# Shaping a minibinder for a stress responsive alpha/beta barrel protein

Our target is a stress responsive alpha/beta barrel protein from Actinomycetes, possibly a single domain of it.

Here is its sequence: MIVHTLLYKFPESAAKAEVDEFFSAMRKVAMGTGLVHRFDLKPHLALPADQGARGLTAATIVQFSTENLAALQKFSELPEVFDFITDWKARLDFEAAYANHEALDV

The site is mostly helical and centers on target residues S76 to D93. It offers nonpolar surface at P79, F82, I85 and A90, with T86 in the middle and charges at D83, D87, K89, R91 and D93.

We start from this 88-residue minibinder: SALENYQKALKIAEKVFKLAEKGLVSPDDTFKAFKRMVQAFYAYKRSVESNPKSAGLDKKKLKKVSKKYKKKSKKYAKILRKLKYYNQ

Predicted complex (target, then binder):
Amino acid sequence: MIVHTLLYKFPESAAKAEVDEFFSAMRKVAMGTGLVHRFDLKPHLALPADQGARGLTAATIVQFSTENLAALQKFSELPEVFDFITDWKARLDFEAAYANHEALDV
Amino acid sequence: SALENYQKALKIAEKVFKLAEKGLVSPDDTFKAFKRMVQAFYAYKRSVESNPKSAGLDKKKLKKVSKKYKKKSKKYAKILRKLKYYNQ
């Protein structure tokens, strides 16, 4: 089981309702491919210490999983996935970082 | 007006996408034109929906413009995908 972890940062111009619409649509597109087993989303929990952080803070973490790396590669090549991200990146002008990693021990 | 701004951004995107398909505009500059069109449309949409004085005719116009926008946005997203695949 491979996990794809994304961290999103939105400009101040991105309305919360539109951001919520983005993640709702992302869940539907990702799960609709048949390659994604789980889709989890949580907001960043702000701390006063964030003011002194040396790294970037994100607004939202998303995690989804695929059976293996080959399935994740196939997911990333799907035209519907490319088109979805292209449209929403144009609309919301967000920044994202991601990592592909093994699932935590269970 | 917000509608006029969108119409101008759409005309620019139409020209940019024609040139991009000929290899005369970079994929990055093509995406910038696409982004400007997309953001101008949603600025127009918000201007209609947030205005309590908007008449029913303004909302009917928004529906017509939105239908055309959705067709154009889908077409241009496909072109952007093809440009990226050919540039790799």
């Amino acid at each position: 089981m491979i996990v794809h972890t994304l961290l999103y940062k939105f400009p101040e111009s991105a309305a919360k309702a539109e951001v919520d619409e983005f993640f709702s649509a992302m869940r539907k597109v990702a799960m609709g491919t048949g390659l994604v087993h789980r889709f989890d989303l949580k907001p960043h929990l702000a701390l006063p210490a964030d003011q002194g952080a040396r790294g970037l803070t994100a607004a939202t973490i998303v995690q989804f999983s695929t059976e293996n790396l080959a399935a994740l590669q196939k997911f990333s090549e799907l035209p519907e996935v490319f088109d979805f991200i292209t449209d929403w990146k144009a609309r919301l002008d967000f920044e994202a970082a991601y990592a592909n990693h093994e699932a935590l021990d269970v | 007006s917000a509608l006029e701004n969108y119409q101008k951004a759409l005309k620019i995107a139409e020209k940019v996408f024609k040139l991009a398909e000929k290899g005369l505009v970079s994929p990055d500059d093509t995406f910038k034109a696409f982004k400007r069109m997309v953001q101008a449309f949603y600025a127009y949409k918000r201007s209609v929906e947030s205005n309590p004085k908007s008449a029913g005719l303004d909302k009917k116009k928004l529906k017509k413009v939105s239908k055309k926008y959705k067709k154009k946005s889908k077409k241009y997203a496909k072109i952007l995908r093809k440009l990226k695949y050919y540039n790799q």

On the binder's second helix, F31, F34, K35, V38, Q39 and Y42 face the stretch around target A90, and R46 pairs with target E18. Binder R81, on the third helix, and K84, in the tail that follows, lie against target F82.

Every structure here is modeled, and every verdict on binding is a prediction from those models, not a measurement. Each design adds substitutions to the running best and is compared with it.

## F34Q/K35V

We begin with F34Q/K35V, which scores far below the starting design. Binder F34 originally rests against target T86 and A90, while K35 forms a salt bridge with target D93. With the ring and the charge both gone, the binder cannot be placed reliably. Either loss could be responsible.

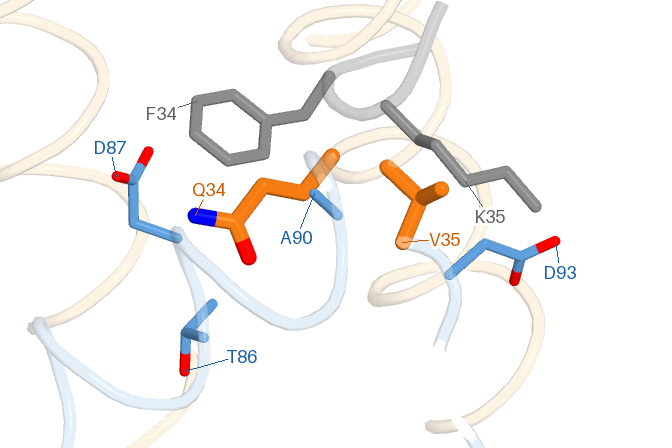
Binder K35V and F34Q near target T86, D87, A90 and D93, with old side chains gray, new ones orange and target residues blue. Only one of the repeated predictions is pictured each time, with dashes for its possible hydrogen bonds; the description keeps to bonds found in a majority of the models.

## A77R/L83Q

A77R/L83Q is predicted to strengthen binding. On the binder's third helix, A77 only grazes target F82 and D83, whereas arginine forms salt bridges with both D83 and D87. A long, positive side chain suits that acidic pair. Binder position 83 makes no lasting contact either way, so arginine is the likelier cause, though it is not tested alone. Both substitutions join the running best.

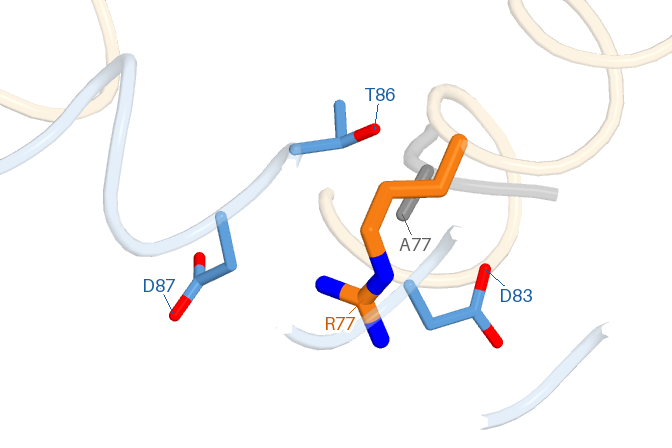
Binder A77R beside target D83, T86 and D87.

## N87P

Next, N87P scores about level with the running best. Neither asparagine nor proline at this spot in the binder's tail holds on to the target, and we keep asparagine.

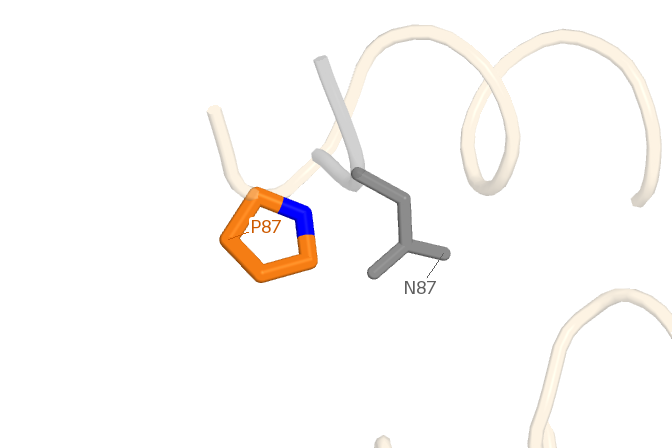
Binder N87P, with no target residue close enough to draw.

## K35M/Q39I/R81L

K35M/Q39I/R81L is expected to hurt badly. It removes the binder groups that pair with target D93 and hydrogen-bond to the backbone of A90, along with the arginine lying on target F82. The nonpolar replacements can make neither polar bond, which may be why no dependable complex emerges.

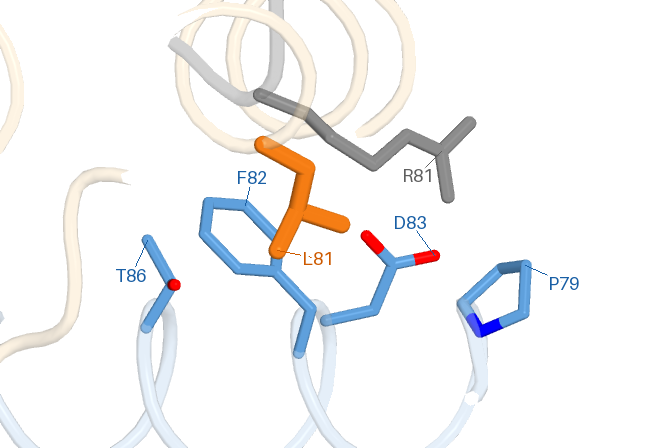
Binder R81L, laid onto the earlier design's pose, near target P79, F82, D83 and T86.

## Y85F

With Y85F, predicted binding is essentially unchanged. This binder tail residue makes no persistent target contact with or without its hydroxyl, and the running best stands.

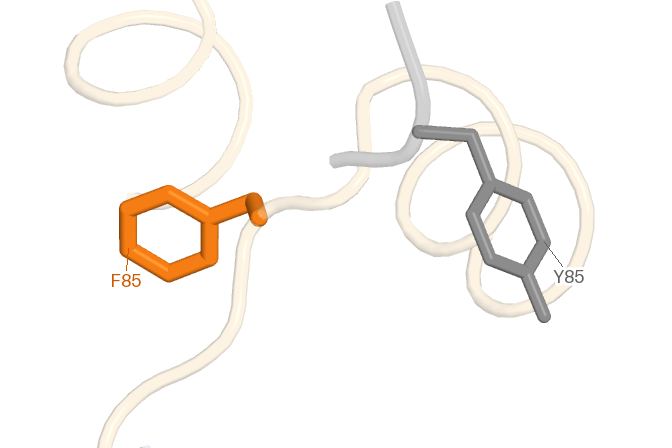
Binder Y85F, with the old binder laid onto the new pose and no target residue near enough to draw.

## F34Y/K35Y/R81V

F34Y/K35Y/R81V scores below the running best. Binder Y34 keeps target T86 but loses A90. Y35 lies against target K89 and A90, trading the D93 salt bridge for a hydrogen bond, and V81 touches target P79 and F82.

Elsewhere, binder Y85 gains target F82, but F31 leaves target K89 and A90, and binder Q39 loses its backbone hydrogen bond. The bulkier tyrosines may disturb the fit around that alanine.

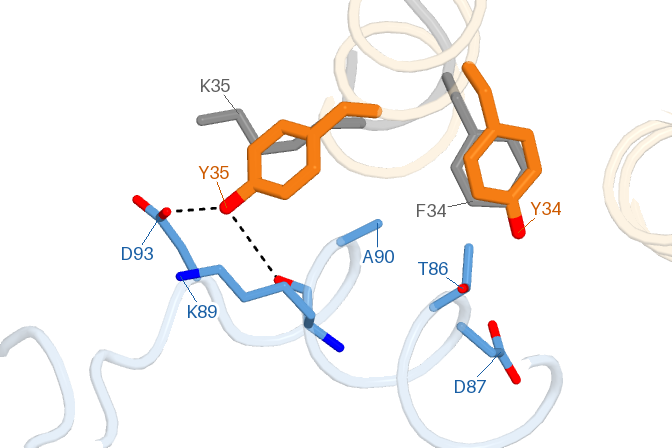
Binder K35Y and F34Y with target T86, D87, K89, A90 and D93.

## K63E/N87P

K63E/N87P is expected to make little difference. The charge reversal on the binder's third helix falls outside the interface. Binder P87 now meets target K89, without evident benefit, so neither substitution is kept.

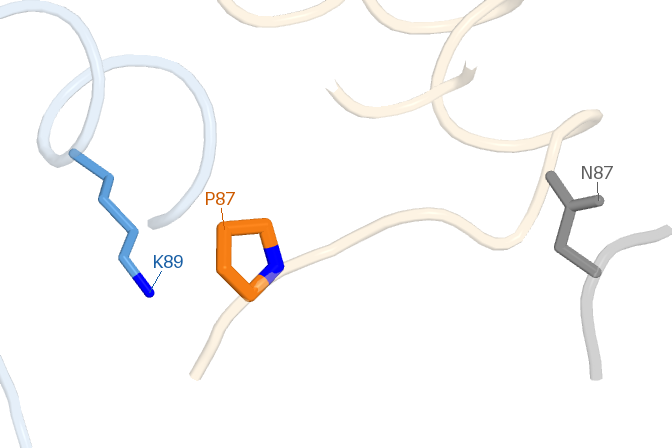
Binder N87P near target K89, with the old binder laid onto the new pose.

## Y69K

Y69K scores above the running best and takes its place. On the binder's third helix, tyrosine only brushes target D87, and lysine has no regular partner, so contacts do not explain the gain. Added positive charge near the target's acidic patch is one possibility.

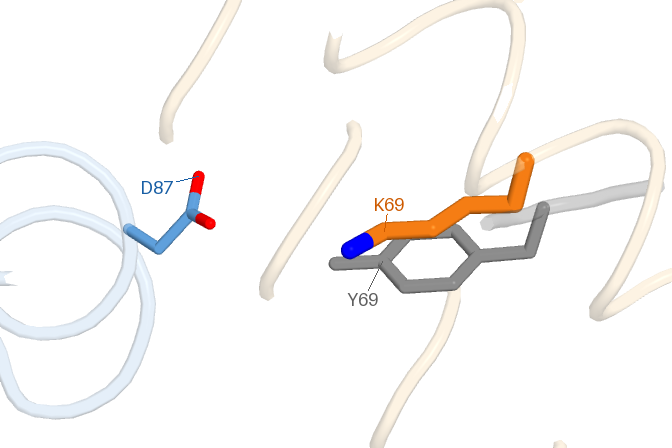
Binder Y69K and target D87.

## F34S/V38M/N87Y

For F34S/V38M/N87Y, the prediction is much weaker binding. In the running best, binder F34 and V38 together cover target T86, A90 and R91. Serine removes most of one side chain and methionine lengthens the other, plausibly spoiling that fit. The variant has no trustworthy placement, so we cannot tell what the tail tyrosine does.

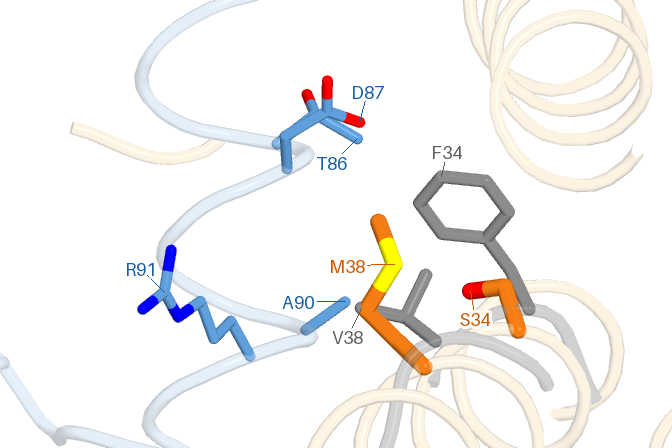
Binder V38M and F34S with target T86, D87, A90 and R91.

## F34L/K35R/N87I

F34L/K35R/N87I lands far below the running best. Binder R35 preserves the salt bridge to target D93, and I87 gains target I85, T86 and K89. Binder F31 and R77 also pick up target T86. But L34 only skims target T86 and A90, where phenylalanine sits snugly. Losing that broad ring is the leading suspect, although three things change at once.

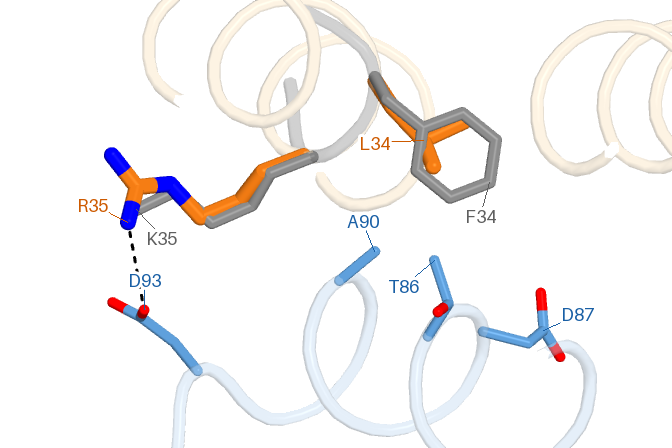
Binder K35R and F34L facing target T86, D87, A90 and D93.

## L57A/N87P

L57A/N87P leaves predicted binding about where it is. Binder position 57, on the third helix, stays off the target. P87 settles against target F82, I85 and T86, and binder Y42 gains a hydrogen bond to target R91. These extra contacts bring no clear advantage, and the pair is set aside.

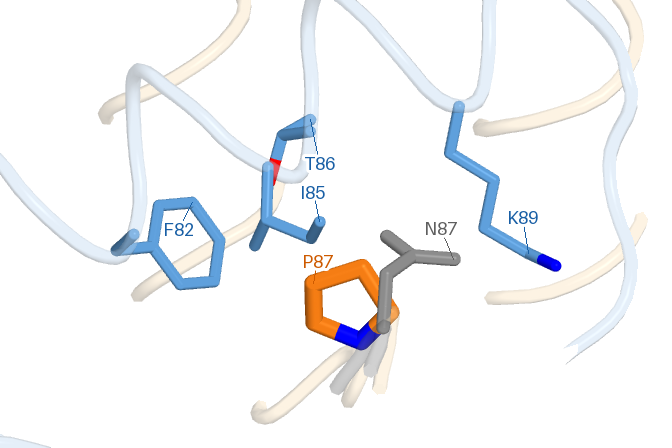
Binder N87P beside target F82, I85, T86 and K89.

## K35M/R81I

K35M/R81I is predicted to weaken binding sharply. Binder M35 touches target K89 and A90 but cannot pair with D93. I81 gives up target F82 and the D83 salt bridge that arginine makes in the running best, and merely grazes target E77.

The binder also moves. Its F31 and F34 both leave target A90, while F34 finds target F82 and Y42 finds target D87. The two charges may help hold the helices in register.

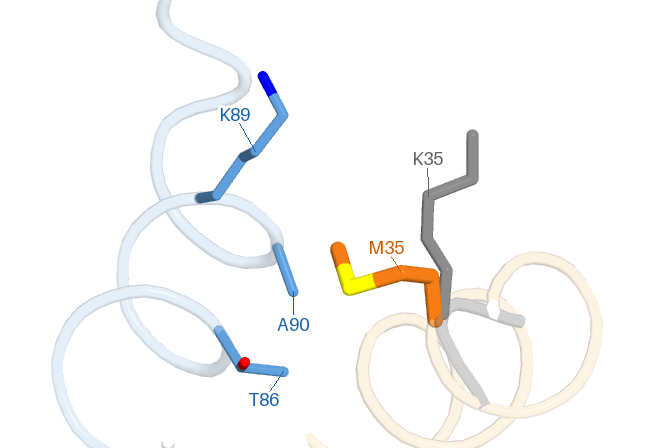
Binder K35M near target T86, K89 and A90, with the old binder laid onto the new pose.

## K71R/N87P

K71R/N87P roughly ties with the running best. The swap on the binder's third helix conserves charge, and neither new residue engages the target. Binder Y42 again gains its hydrogen bond to target R91, but nothing is carried forward.

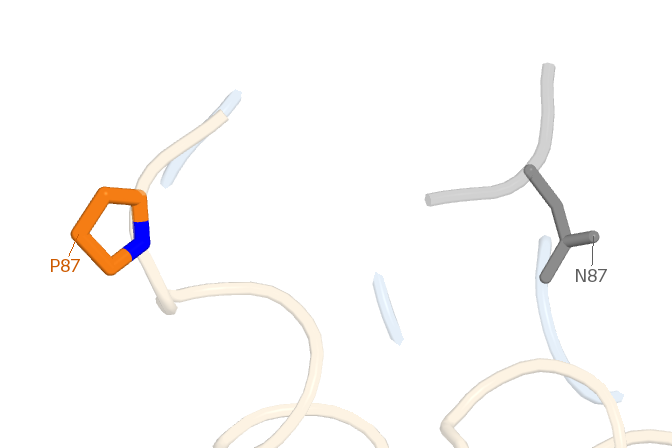
Binder N87P, with the old binder laid onto the new pose and no target residue within drawing range.

## V38L/R77F/R81L

We expect V38L/R77F/R81L to hurt greatly. Binder L38 retains target A90 but loses R91. F77 lies across target F82, D83 and T86, and L81 meets target P79 and F82, yet the salt bridges from both positions are gone. The binder repositions, drawing its F31 and F34 away from target A90. Nonpolar contact seems a poor exchange for charge pairing here, though the larger residue at 38 may share the blame.

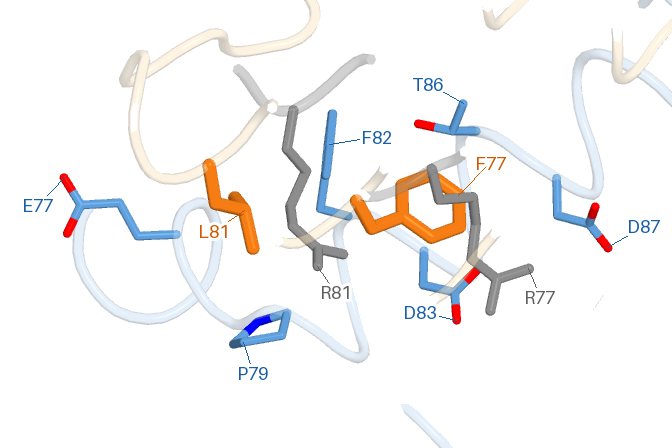
Binder R77F and R81L with target E77, P79, F82, D83, T86 and D87.

## F31S

F31S scores far below the running best. The binder's phenylalanine leans on target K89 and A90, and small, polar serine keeps neither contact. This single substitution isolates the position's importance, probably because the ring covers the alanine's methyl group and the nonpolar stem of the lysine.

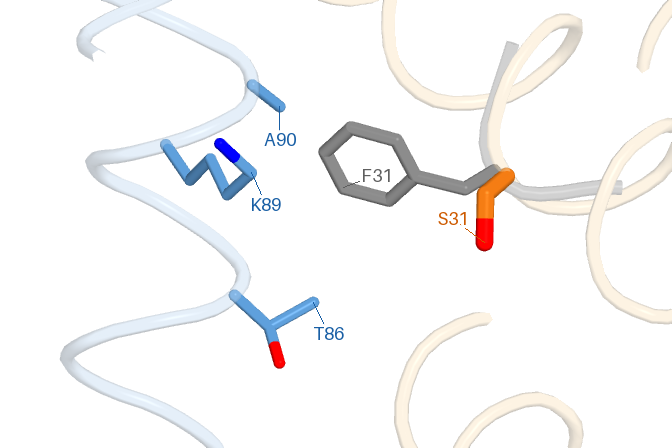
Binder F31S opposite target T86, K89 and A90.

## F34T/Q39H

F34T/Q39H is predicted to weaken binding severely. Threonine offers much less surface than binder F34 for covering target T86 and A90, and histidine may not reproduce glutamine's hydrogen bond to the A90 backbone. Both explanations are tentative, since the variant finds no convincing position on the target.

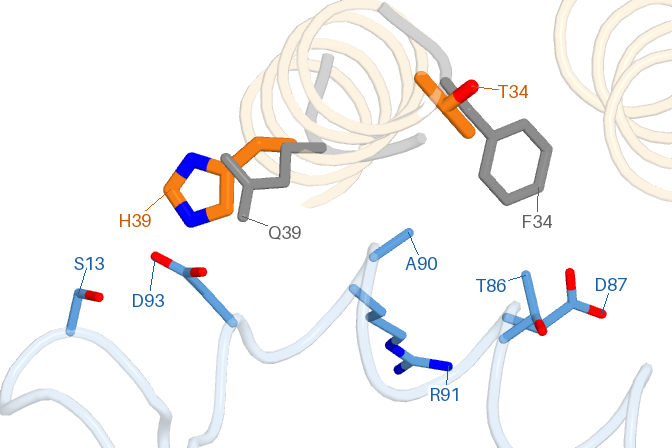
Binder Q39H and F34T among target S13, T86, D87, A90, R91 and D93.

## K84G/Y85F/N87P

K84G/Y85F/N87P is expected to help, and it becomes the running best. Beforehand, none of these binder tail positions has a stable hold on the target. Now F85 rests on target F82, and P87 on target F82, I85 and T86, while G84 stays free.

Binder R81 exchanges its salt bridge with target D83 for contact with P79 and a hydrogen bond to the E77 backbone. Binder R77 gains target T86, and binder L80 leaves target F82. Y85F and N87P are each neutral alone in earlier designs, so perhaps glycine lets the tail turn and seat both rings. We can credit only the combination.

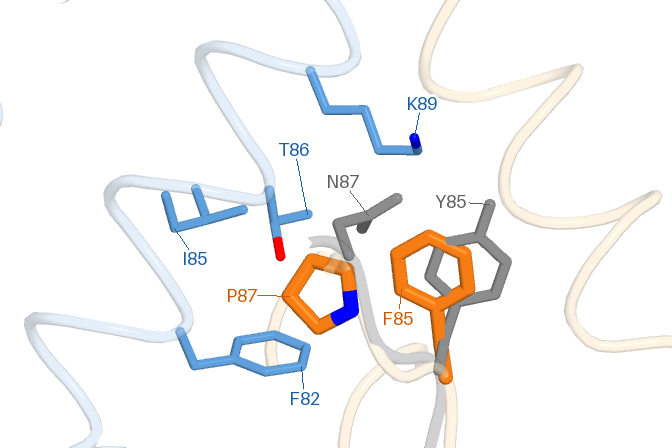
Binder N87P and Y85F with target F82, I85, T86 and K89.

## F34M/V38I

F34M/V38I scores below the running best. Binder I38 keeps valine's contacts with target A90 and R91, whereas M34 holds target T86 but loses A90. A flexible chain may cover this patch less well than a ring, though isoleucine's added bulk could also matter.

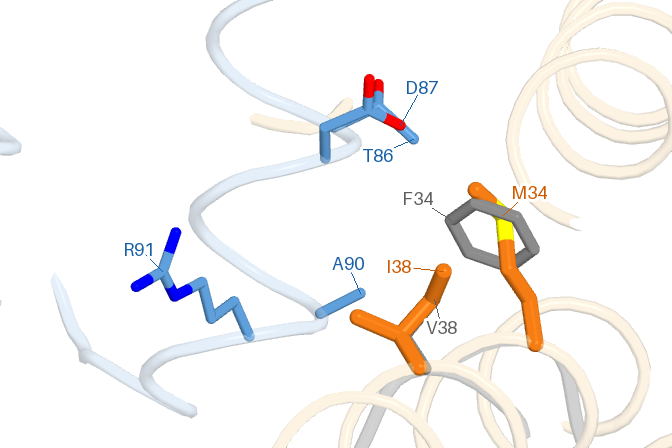
Binder V38I and F34M against target T86, D87, A90 and R91.

## A77R/L83Q/Y69K/K84G/Y85F/N87P together

The best design overall combines A77R/L83Q, Y69K and K84G/Y85F/N87P. It scores far above the start, and its interface is predicted with confidence.

Its sequence is: SALENYQKALKIAEKVFKLAEKGLVSPDDTFKAFKRMVQAFYAYKRSVESNPKSAGLDKKKLKKVSKKKKKKSKKYRKILRKQGFYPQ

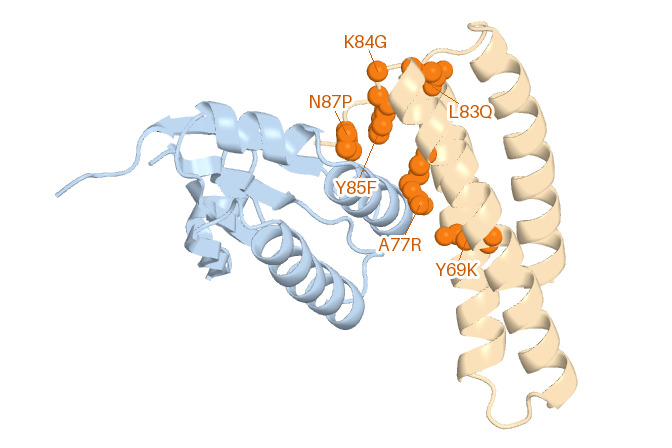
The whole final complex, with the target pale blue, the binder pale orange and side chains that differ from the start as orange spheres.

So what does this target want? Around target A90, the predictions favor the binder's original second helix: phenylalanines at 31 and 34, lysine at 35 to pair with target D93, compact valine at 38, and glutamine at 39 for the backbone hydrogen bond. Binder Y42, never varied, lies against target R91. Of these positions, only 31 is tested alone.

On the binder's third helix, the predictions favor positive side chains: R77 for target D83 and D87, R81 reaching across target P79 and F82 to the E77 backbone, and K69, whose role is unexplained. In the tail they favor G84, F85 and P87 as a set, bringing rings to the nonpolar patch around target F82.

What should we avoid? Shrinking binder F31 is predicted to be very costly, and every design that replaces F34, K35, V38, Q39 or R81 scores lower. Above all, the predictions argue against stripping rings from the second helix or trading the interface's positive charges for nonpolar side chains.